# Designing a minibinder against a Knr4/Smi1-like protein

The target is a Knr4/Smi1-like domain-containing protein from Bacillaceae, and the sequence used here may be just one domain of it. The site combines strand residues, a loop and a helical stretch, and it mixes acidic side chains with aromatic ones.

Target sequence: MTKNITLIEEILNIKFPTVYVQFVLNIYDLENKKFKFAMDDGGYKSNEVITFLNFEEQSDDYIVNVCKEEEHLQPNHLIPFARTEWEYDFICFYFENGRNQEPKIIYFSFDLYYESLEDSIFHIANSFDEFVHKLDEE

Starting binder, 73 residues: MFRIRRVYFEDEDYDLPVRIYSYRDDDGRIAFIVRAKDGVELPEGIRYDPDTGLYVFRYRYDDRDYELRFRVR

Co-folded model of the target and the binder:
Amino acid sequence: MTKNITLIEEILNIKFPTVYVQFVLNIYDLENKKFKFAMDDGGYKSNEVITFLNFEEQSDDYIVNVCKEEEHLQPNHLIPFARTEWEYDFICFYFENGRNQEPKIIYFSFDLYYESLEDSIFHIANSFDEFVHKLDEE
Amino acid sequence: MFRIRRVYFEDEDYDLPVRIYSYRDDDGRIAFIVRAKDGVELPEGIRYDPDTGLYVFRYRYDDRDYELRFRVR
């Protein structure tokens, strides 16, 4: 398990937050769990239900495959780690200060991406530790 | 330039099954994009009410009718 995560970090060229790794590894039956949180980013409000991506190569929700499929995210320093109920929207790590720095947690809106990257990114939290305190299991 | 913005509603306990985005088209008119979850019925488009200055959007979901009223600058 730990070696698999290190390999994924190497493939994606990032360092996952320690809190995120512990959260994902410690949740029983993660693939069948849904979580919810409320977001309010300066007049952008939503209640989101999310499903975490996973580290299993054979899964449709394997994080490496999702990053490869959503080709526009990595060049913009975005690594998706959860899906929402809205197709092509993702909850992402935002590594704006480099791959080895603590990433922010953001909502990526696909509908707004065609206008600009800046319009497509909505702030959720400054760290995964902050984000996890906003989550409730559905 | 960017001009697509999400329309939001002040009912914070409200889990809406629709999202509305507004933008200005090439003629400078307000136009809308509506996204909806499965199971939403959209009997009509967004209508402008000149008496109130508000846009009105109706949808049906889970056998109930809903109405959203909102302003765009």
């Amino acid at each position: 398990m730990t070696k698999n995560i290190t390999l994924i970090e190497e493939i994606l060229n990032i360092k996952f937050p320690t809190v995120y790794v512990q959260f994902v590894l410690n949740i029983y039956d993660l693939e069948n769990k849904k979580f919810k949180f409320a977001m309010d980013d300066g007049g952008y409000k939503s209640n989101e239900v999310i499903t975490f991506l996973n580290f299993e190569e054979q899964s449709d929700d394997y994080i490496v495959n999702v990053c490869k499929e959503e080709e526009h995210l990595q060049p913009n320093h975005l690594i998706p780690f959860a899906r929402t109920e809205w197709e092509y929207d993702f909850i992402c790590f935002y590594f704006e200060n480099g791959r080895n720095q603590e990433p922010k947690i953001i909502y990526f809106s696909f509908d707004l991406y065609y206008e600009s990257l800046e319009d497509s990114i909505f702030h959720i939290a400054n760290s995964f530790d902050e984000f996890v305190h906003k989550l409730d299991e559905e | 330039m960017f001009r697509i913005r999400r329309v939001y509603f002040e009912d914070e306990d409200y889990d809406l099954p629709v999202r509305i985005y507004s933008y200005r088209d090439d003629d400078g008119r307000i136009a809308f994009i509506v996204r909806a979850k499965d199971g939403v019925e959209l009997p009509e488009g967004i209508r402008y009410d000149p008496d109130t200055g508000l846009y009105v959007f109706r949808y049906r979901y889970d056998d109930r009718d809903y109405e959203l009223r909102f302003r765009v600058r």

All structures and effects on binding described here are computed, not measured. Each variant is made from the best design so far, the incumbent, and compared with it. Substitutions are always in the binder, and target residues are identified as such.

## The N-terminal loop and target Y44

The first variant pairs R6E with E12N and is a poorer predicted binder. In the starting design, R6 lies against target Y44 and hydrogen-bonds to it and to the backbone of target K45, while E12 rests on that lysine. The variant cannot be placed reliably. A new negative charge may suit this acidic target badly, but either substitution could be responsible.

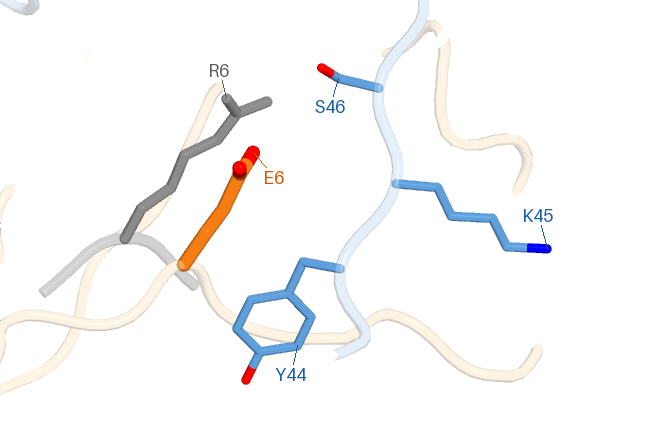
R6E beside target Y44, K45 and S46, with the old side chain in gray, the new one in orange and target residues in blue. Each close-up shows one of several predicted models, with close polar atoms joined by dashes; only those that persist from model to model count as bonds in the text.

Y8R is predicted to be helpful and becomes the incumbent. The tyrosine leans on target G43, whereas the arginine lies against target Y44, plausibly because its flat, charged tip suits an aromatic ring. Elsewhere, binder R3 gains contact with target E115 and a salt bridge to target D119, while binder R35 loses its bonds to target E87 and D89. The benefit may therefore extend beyond position 8.

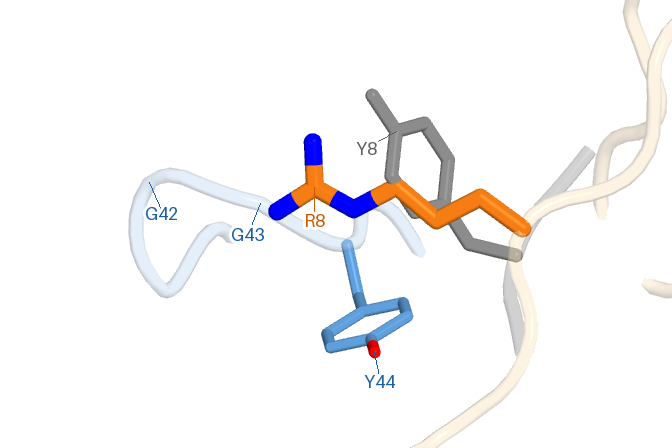
Y8R near target G42, G43 and Y44, with the old binder laid onto the new pose.

## The strands facing target W86 and D111

Y21R gives a much poorer predicted binder. Y21, on the first strand, sits against target D111 and L112, and with arginine there no dependable pose emerges. A nearby aspartate is not enough to make arginine welcome, perhaps because the ring covers the leucine better than a flexible, charged chain can.

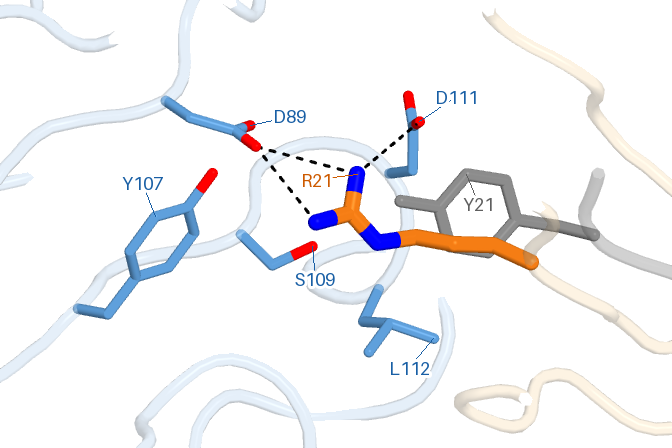
Y21R with target D89, Y107, S109, D111 and L112.

Together, V7I, R35P and A36S are predicted to be very harmful. V7 and A36 only graze the target, but R35, on the second strand, contacts target W86 and forms a salt bridge with target D111. Proline removes that charge and a backbone hydrogen-bond donor that strands normally use. It is the likeliest cause of the uncertain pose, though it is not tested alone.

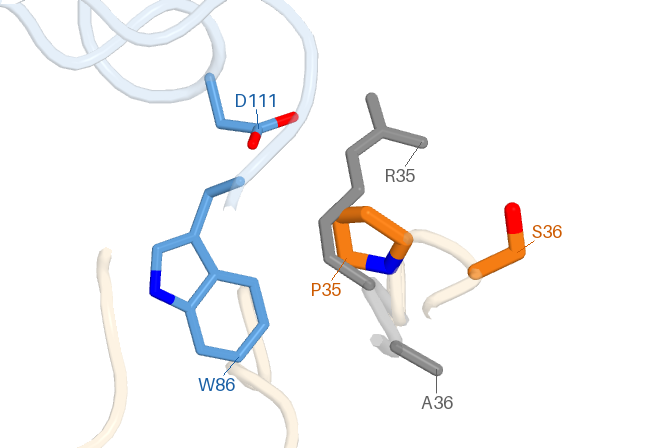
R35P and A36S near target W86 and D111, with the variant laid onto the earlier design's pose.

Combining R6Y with R8M also makes a far poorer predicted binder. Both loop arginines lie against target Y44, and R6 adds a backbone hydrogen bond to it. The replacements are bulky but uncharged, and the binder's position becomes unclear, suggesting that bulk alone is insufficient here.

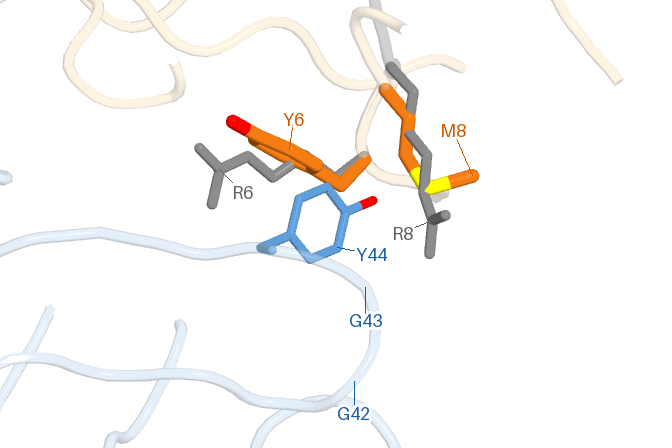
R6Y and R8M near target G42, G43 and Y44, with the variant laid onto the earlier design's pose.

I33K with R35M is predicted to do considerable harm. I33 only brushes target D111. Methionine keeps much of the length of R35 but cannot form its salt bridge, and no reliable complex results. A lysine two positions away apparently does not compensate, and may cause trouble of its own.

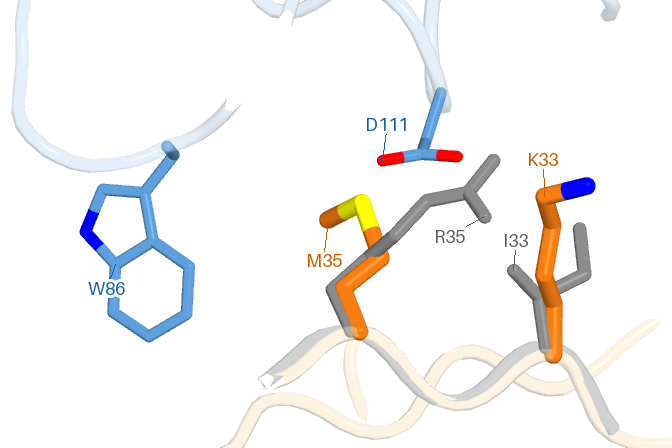
R35M and I33K near target W86 and D111, with the variant laid onto the earlier design's pose.

## The loops on either side of the strands

R6H alone yields a poorer predicted binder. The arginine's contacts with target Y44 give way to an unresolved pose. Histidine is shorter and mostly neutral, so reach, charge or both may matter at this position.

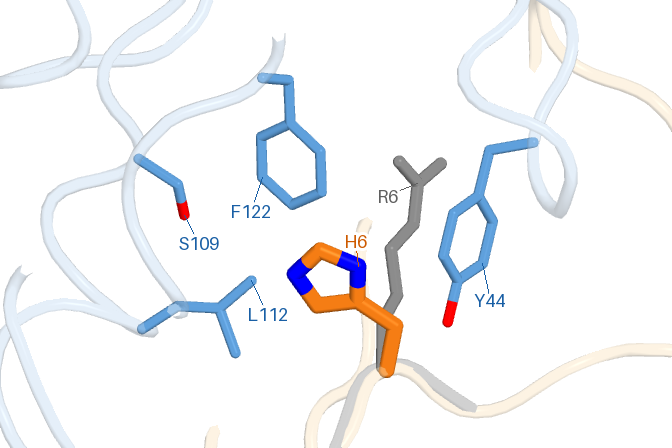
R6H with target Y44, S109, L112 and F122, the variant laid onto the earlier design's pose.

R3K is predicted to be harmless, with no clear gain, so the incumbent keeps R3. Like arginine, lysine rests on target E115 and forms a salt bridge with target D119. Either long, positive side chain seems adequate for this acidic spot.

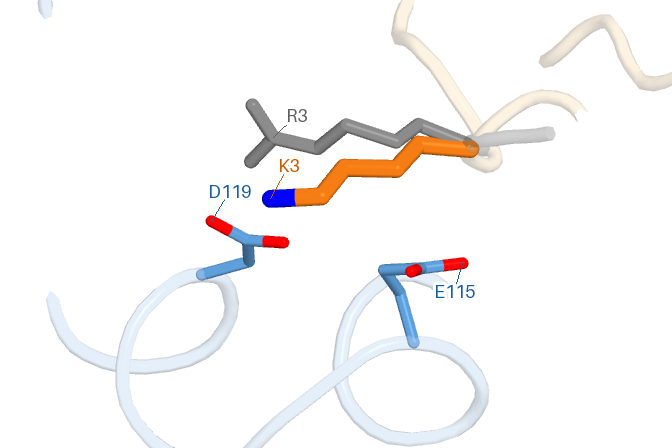
R3K beside target E115 and D119.

With K37H, the design is a much poorer predicted binder. K37, in the loop after the second strand, lies against target E85 and W86 and pairs its charge with the glutamate. The histidine variant has no trustworthy pose, probably because it offers neither the same reach nor a dependable positive charge.

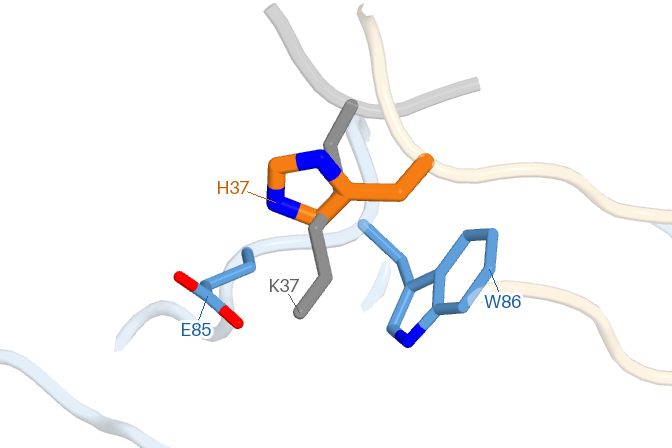
K37H beside target E85 and W86.

## The first strand and the loop leading into it

The prediction for R19T is strongly harmful. R19, on the first strand, forms salt bridges with target E48 and D89, lies against target W86 and hydrogen-bonds to target Y107. Threonine suits strands but is short and neutral, which plausibly explains why the binder no longer settles on the site.

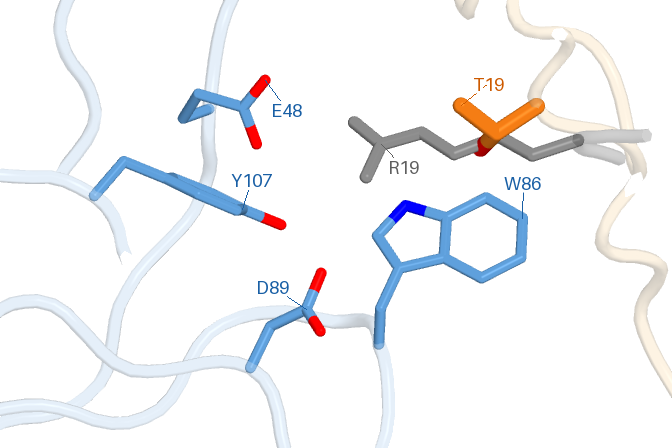
R19T with target E48, W86, D89 and Y107.

A variant carrying R6E, I33V and R35L is a far poorer predicted binder. It reverses the charge beside target Y44, trims a marginal contact at position 33 and removes the charge that pairs with target D111. With so much altered, the uncertain placement cannot be traced to one substitution.

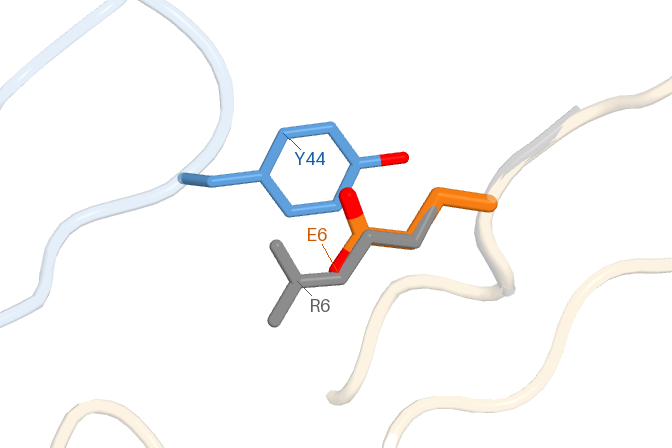
R6E beside target Y44, with the variant laid onto the earlier design's pose.

R3Q and Y14Q together are predicted to be very harmful. Glutamine cannot keep R3's salt bridge to target D119. It also replaces Y14, which covers target K45 and S46 and hydrogen-bonds to target N47. The variant offers no reliable geometry to show which change matters more.

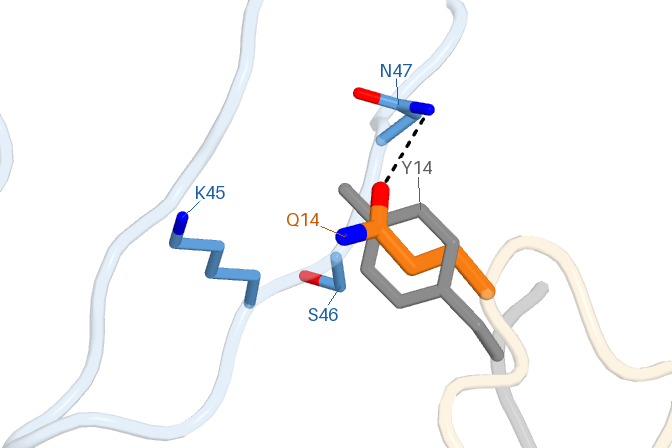
Y14Q near target K45, S46 and N47.

R19V is another much poorer predicted binder, again without a well-defined pose. Valine can neither pair with target E48 and D89 nor hydrogen-bond to target Y107. Taken with threonine, it suggests that a short, neutral side chain is inadequate here, whether polar or not.

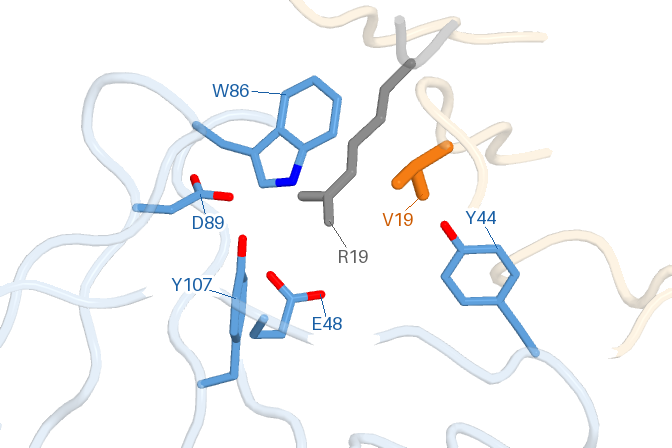
R19V with target Y44, E48, W86, D89 and Y107.

The combination of R3K, R8H and K37Y is predicted to be highly harmful. R3K is tolerated alone, so suspicion falls on replacing R8, which lies on target Y44, and K37, which pairs with target E85. The pose is uncertain, but the result agrees with K37H in hinting that a ring cannot replace that lysine.

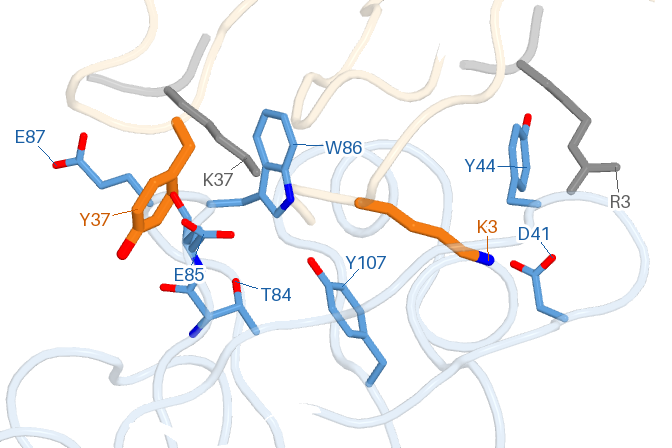
R3K and K37Y, with target residues including Y44, E85, W86 and E87, the variant laid onto the earlier design's pose.

R6K with D15P produces a far poorer predicted binder that cannot be placed with assurance. Lysine preserves the charge beside target Y44, though not arginine's flat tip. D15 hydrogen-bonds to both the side chain and backbone of target N47, and proline removes its polar groups while constraining the loop. Either change could account for the result.

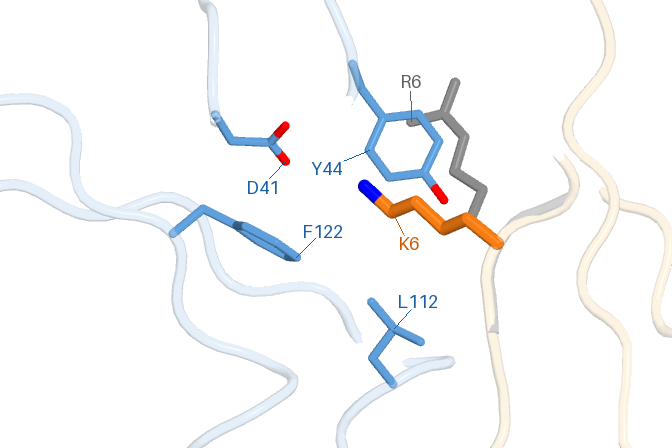
R6K with target D41, Y44, L112 and F122, the variant laid onto the earlier design's pose.

M1G with Y14P is predicted to be helpful, and both pass into the new incumbent. Position 1 has no lasting target contact before or after. P14 still lies against target K45 and S46 and now makes a backbone-to-backbone hydrogen bond with target N47, although R6 loses its backbone bond to target Y44 and D15 its bond to the backbone of target N47. Proline may hold the loop in a suitable shape, but its effect is not separated from that of M1G.

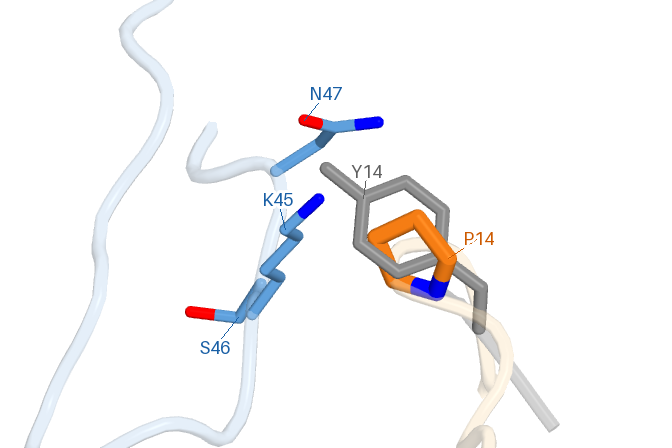
Y14P against target K45, S46 and N47.

## The acidic patch and its margins

R19K, R35K and R73E together make a much better predicted binder, which becomes the incumbent. K19 keeps the contacts with target W86, D89 and Y107 but loses the salt bridge to target E48. K35 retains target W86 and D111, adding a salt bridge to target D89 and a hydrogen bond to the backbone of target E87. Position 73 has no stable contact either way.

In the binder's loop, R6 and R8 now engage target D41, and E12 rests on target Y44. The lysines may fit the acidic patch more neatly while preserving positive charge, but the credit belongs to the three substitutions jointly.

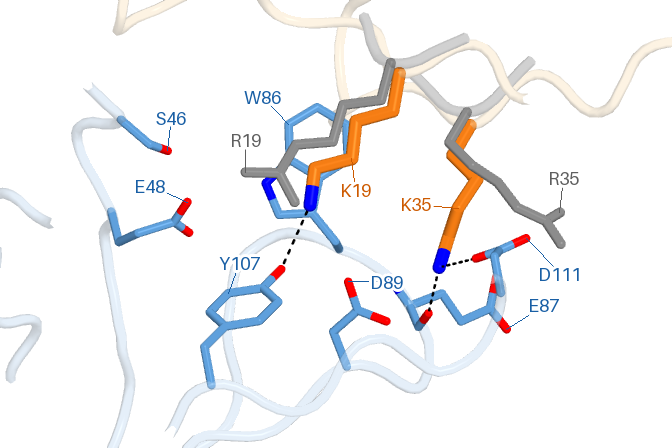
R19K and R35K among target residues including W86, E87, D89, Y107 and D111.

Adding R3K, E12A and I33D is predicted to be harmful. K3 forms a salt bridge with target D119 and lies against target E115, which R3 now only skims, and K35 gains contact with target E87. However, A12 gives up most of the contact with target Y44, and D33 loses isoleucine's slight contact with target D111. Lost packing or repulsion between the aspartates may outweigh the gains.

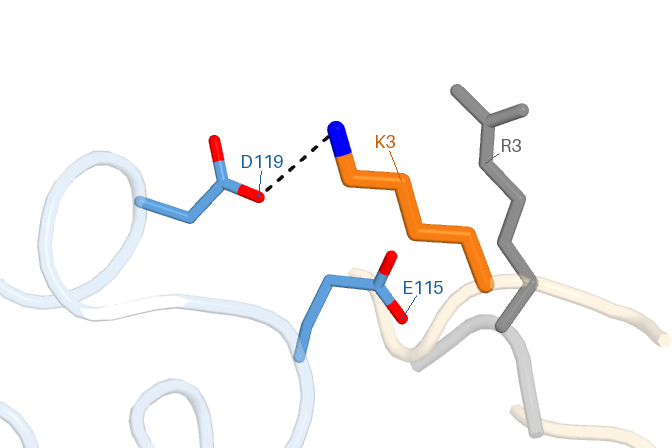
R3K near target E115 and D119.

F2V with I33Q is a poorer predicted binder. Position 2 only grazes target E115 in either form. Q33 gains a hydrogen bond to target D111 and P14 gains contact with target N47, while E12 leaves target Y44. These contacts do not clearly explain the decline, and an added hydrogen bond is no guarantee of improvement.

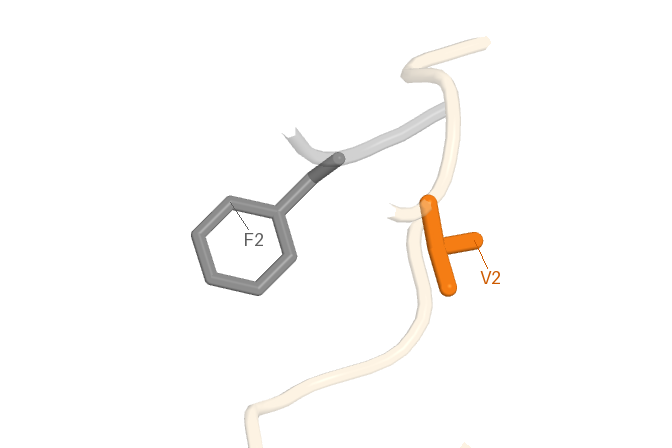
F2V, with no target residue close enough to be drawn.

## The interface as a whole

The best design overall carries M1G, Y8R, Y14P, R19K, R35K and R73E. It is a far better predicted binder than the starting design, and its modelled interface is well defined.

Final sequence: GFRIRRVRFEDEDPDLPVKIYSYRDDDGRIAFIVKAKDGVELPEGIRYDPDTGLYVFRYRYDDRDYELRFRVE

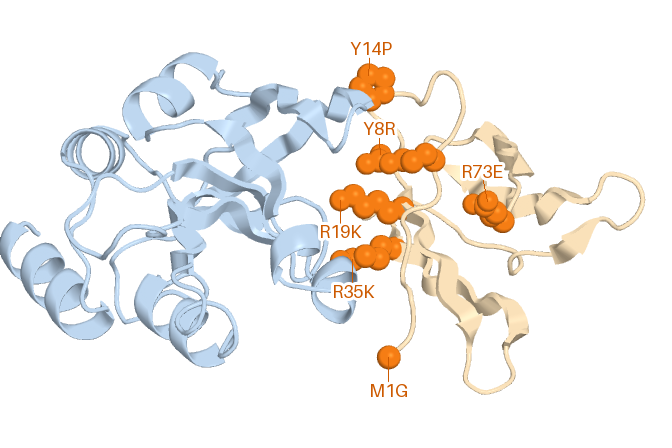
The final complex, with the target in pale blue, the binder in pale orange and side chains that differ from the start as orange spheres.

The predictions favor long, positive side chains at binder positions 19, 35 and 37, lying against target W86 and pairing with target D89, D111 and E85. The best design has lysine at all three, with Y21 covering target D111 and L112 alongside them.

In the N-terminal loop, they favor arginines at 6 and 8, which meet target D41, with R8 and E12 resting on target Y44. P14 and D15 hold the target stretch from K45 to N47, and I4 meets target Y114 and E115. Position 3 accepts arginine or lysine.

The predictions argue against short, neutral residues at 19, arginine at 21 and histidine at 6 or 37. Uncharged residues at 35, proline at 15 and replacements for I33 are also best treated with caution, although that evidence comes only from combined substitutions.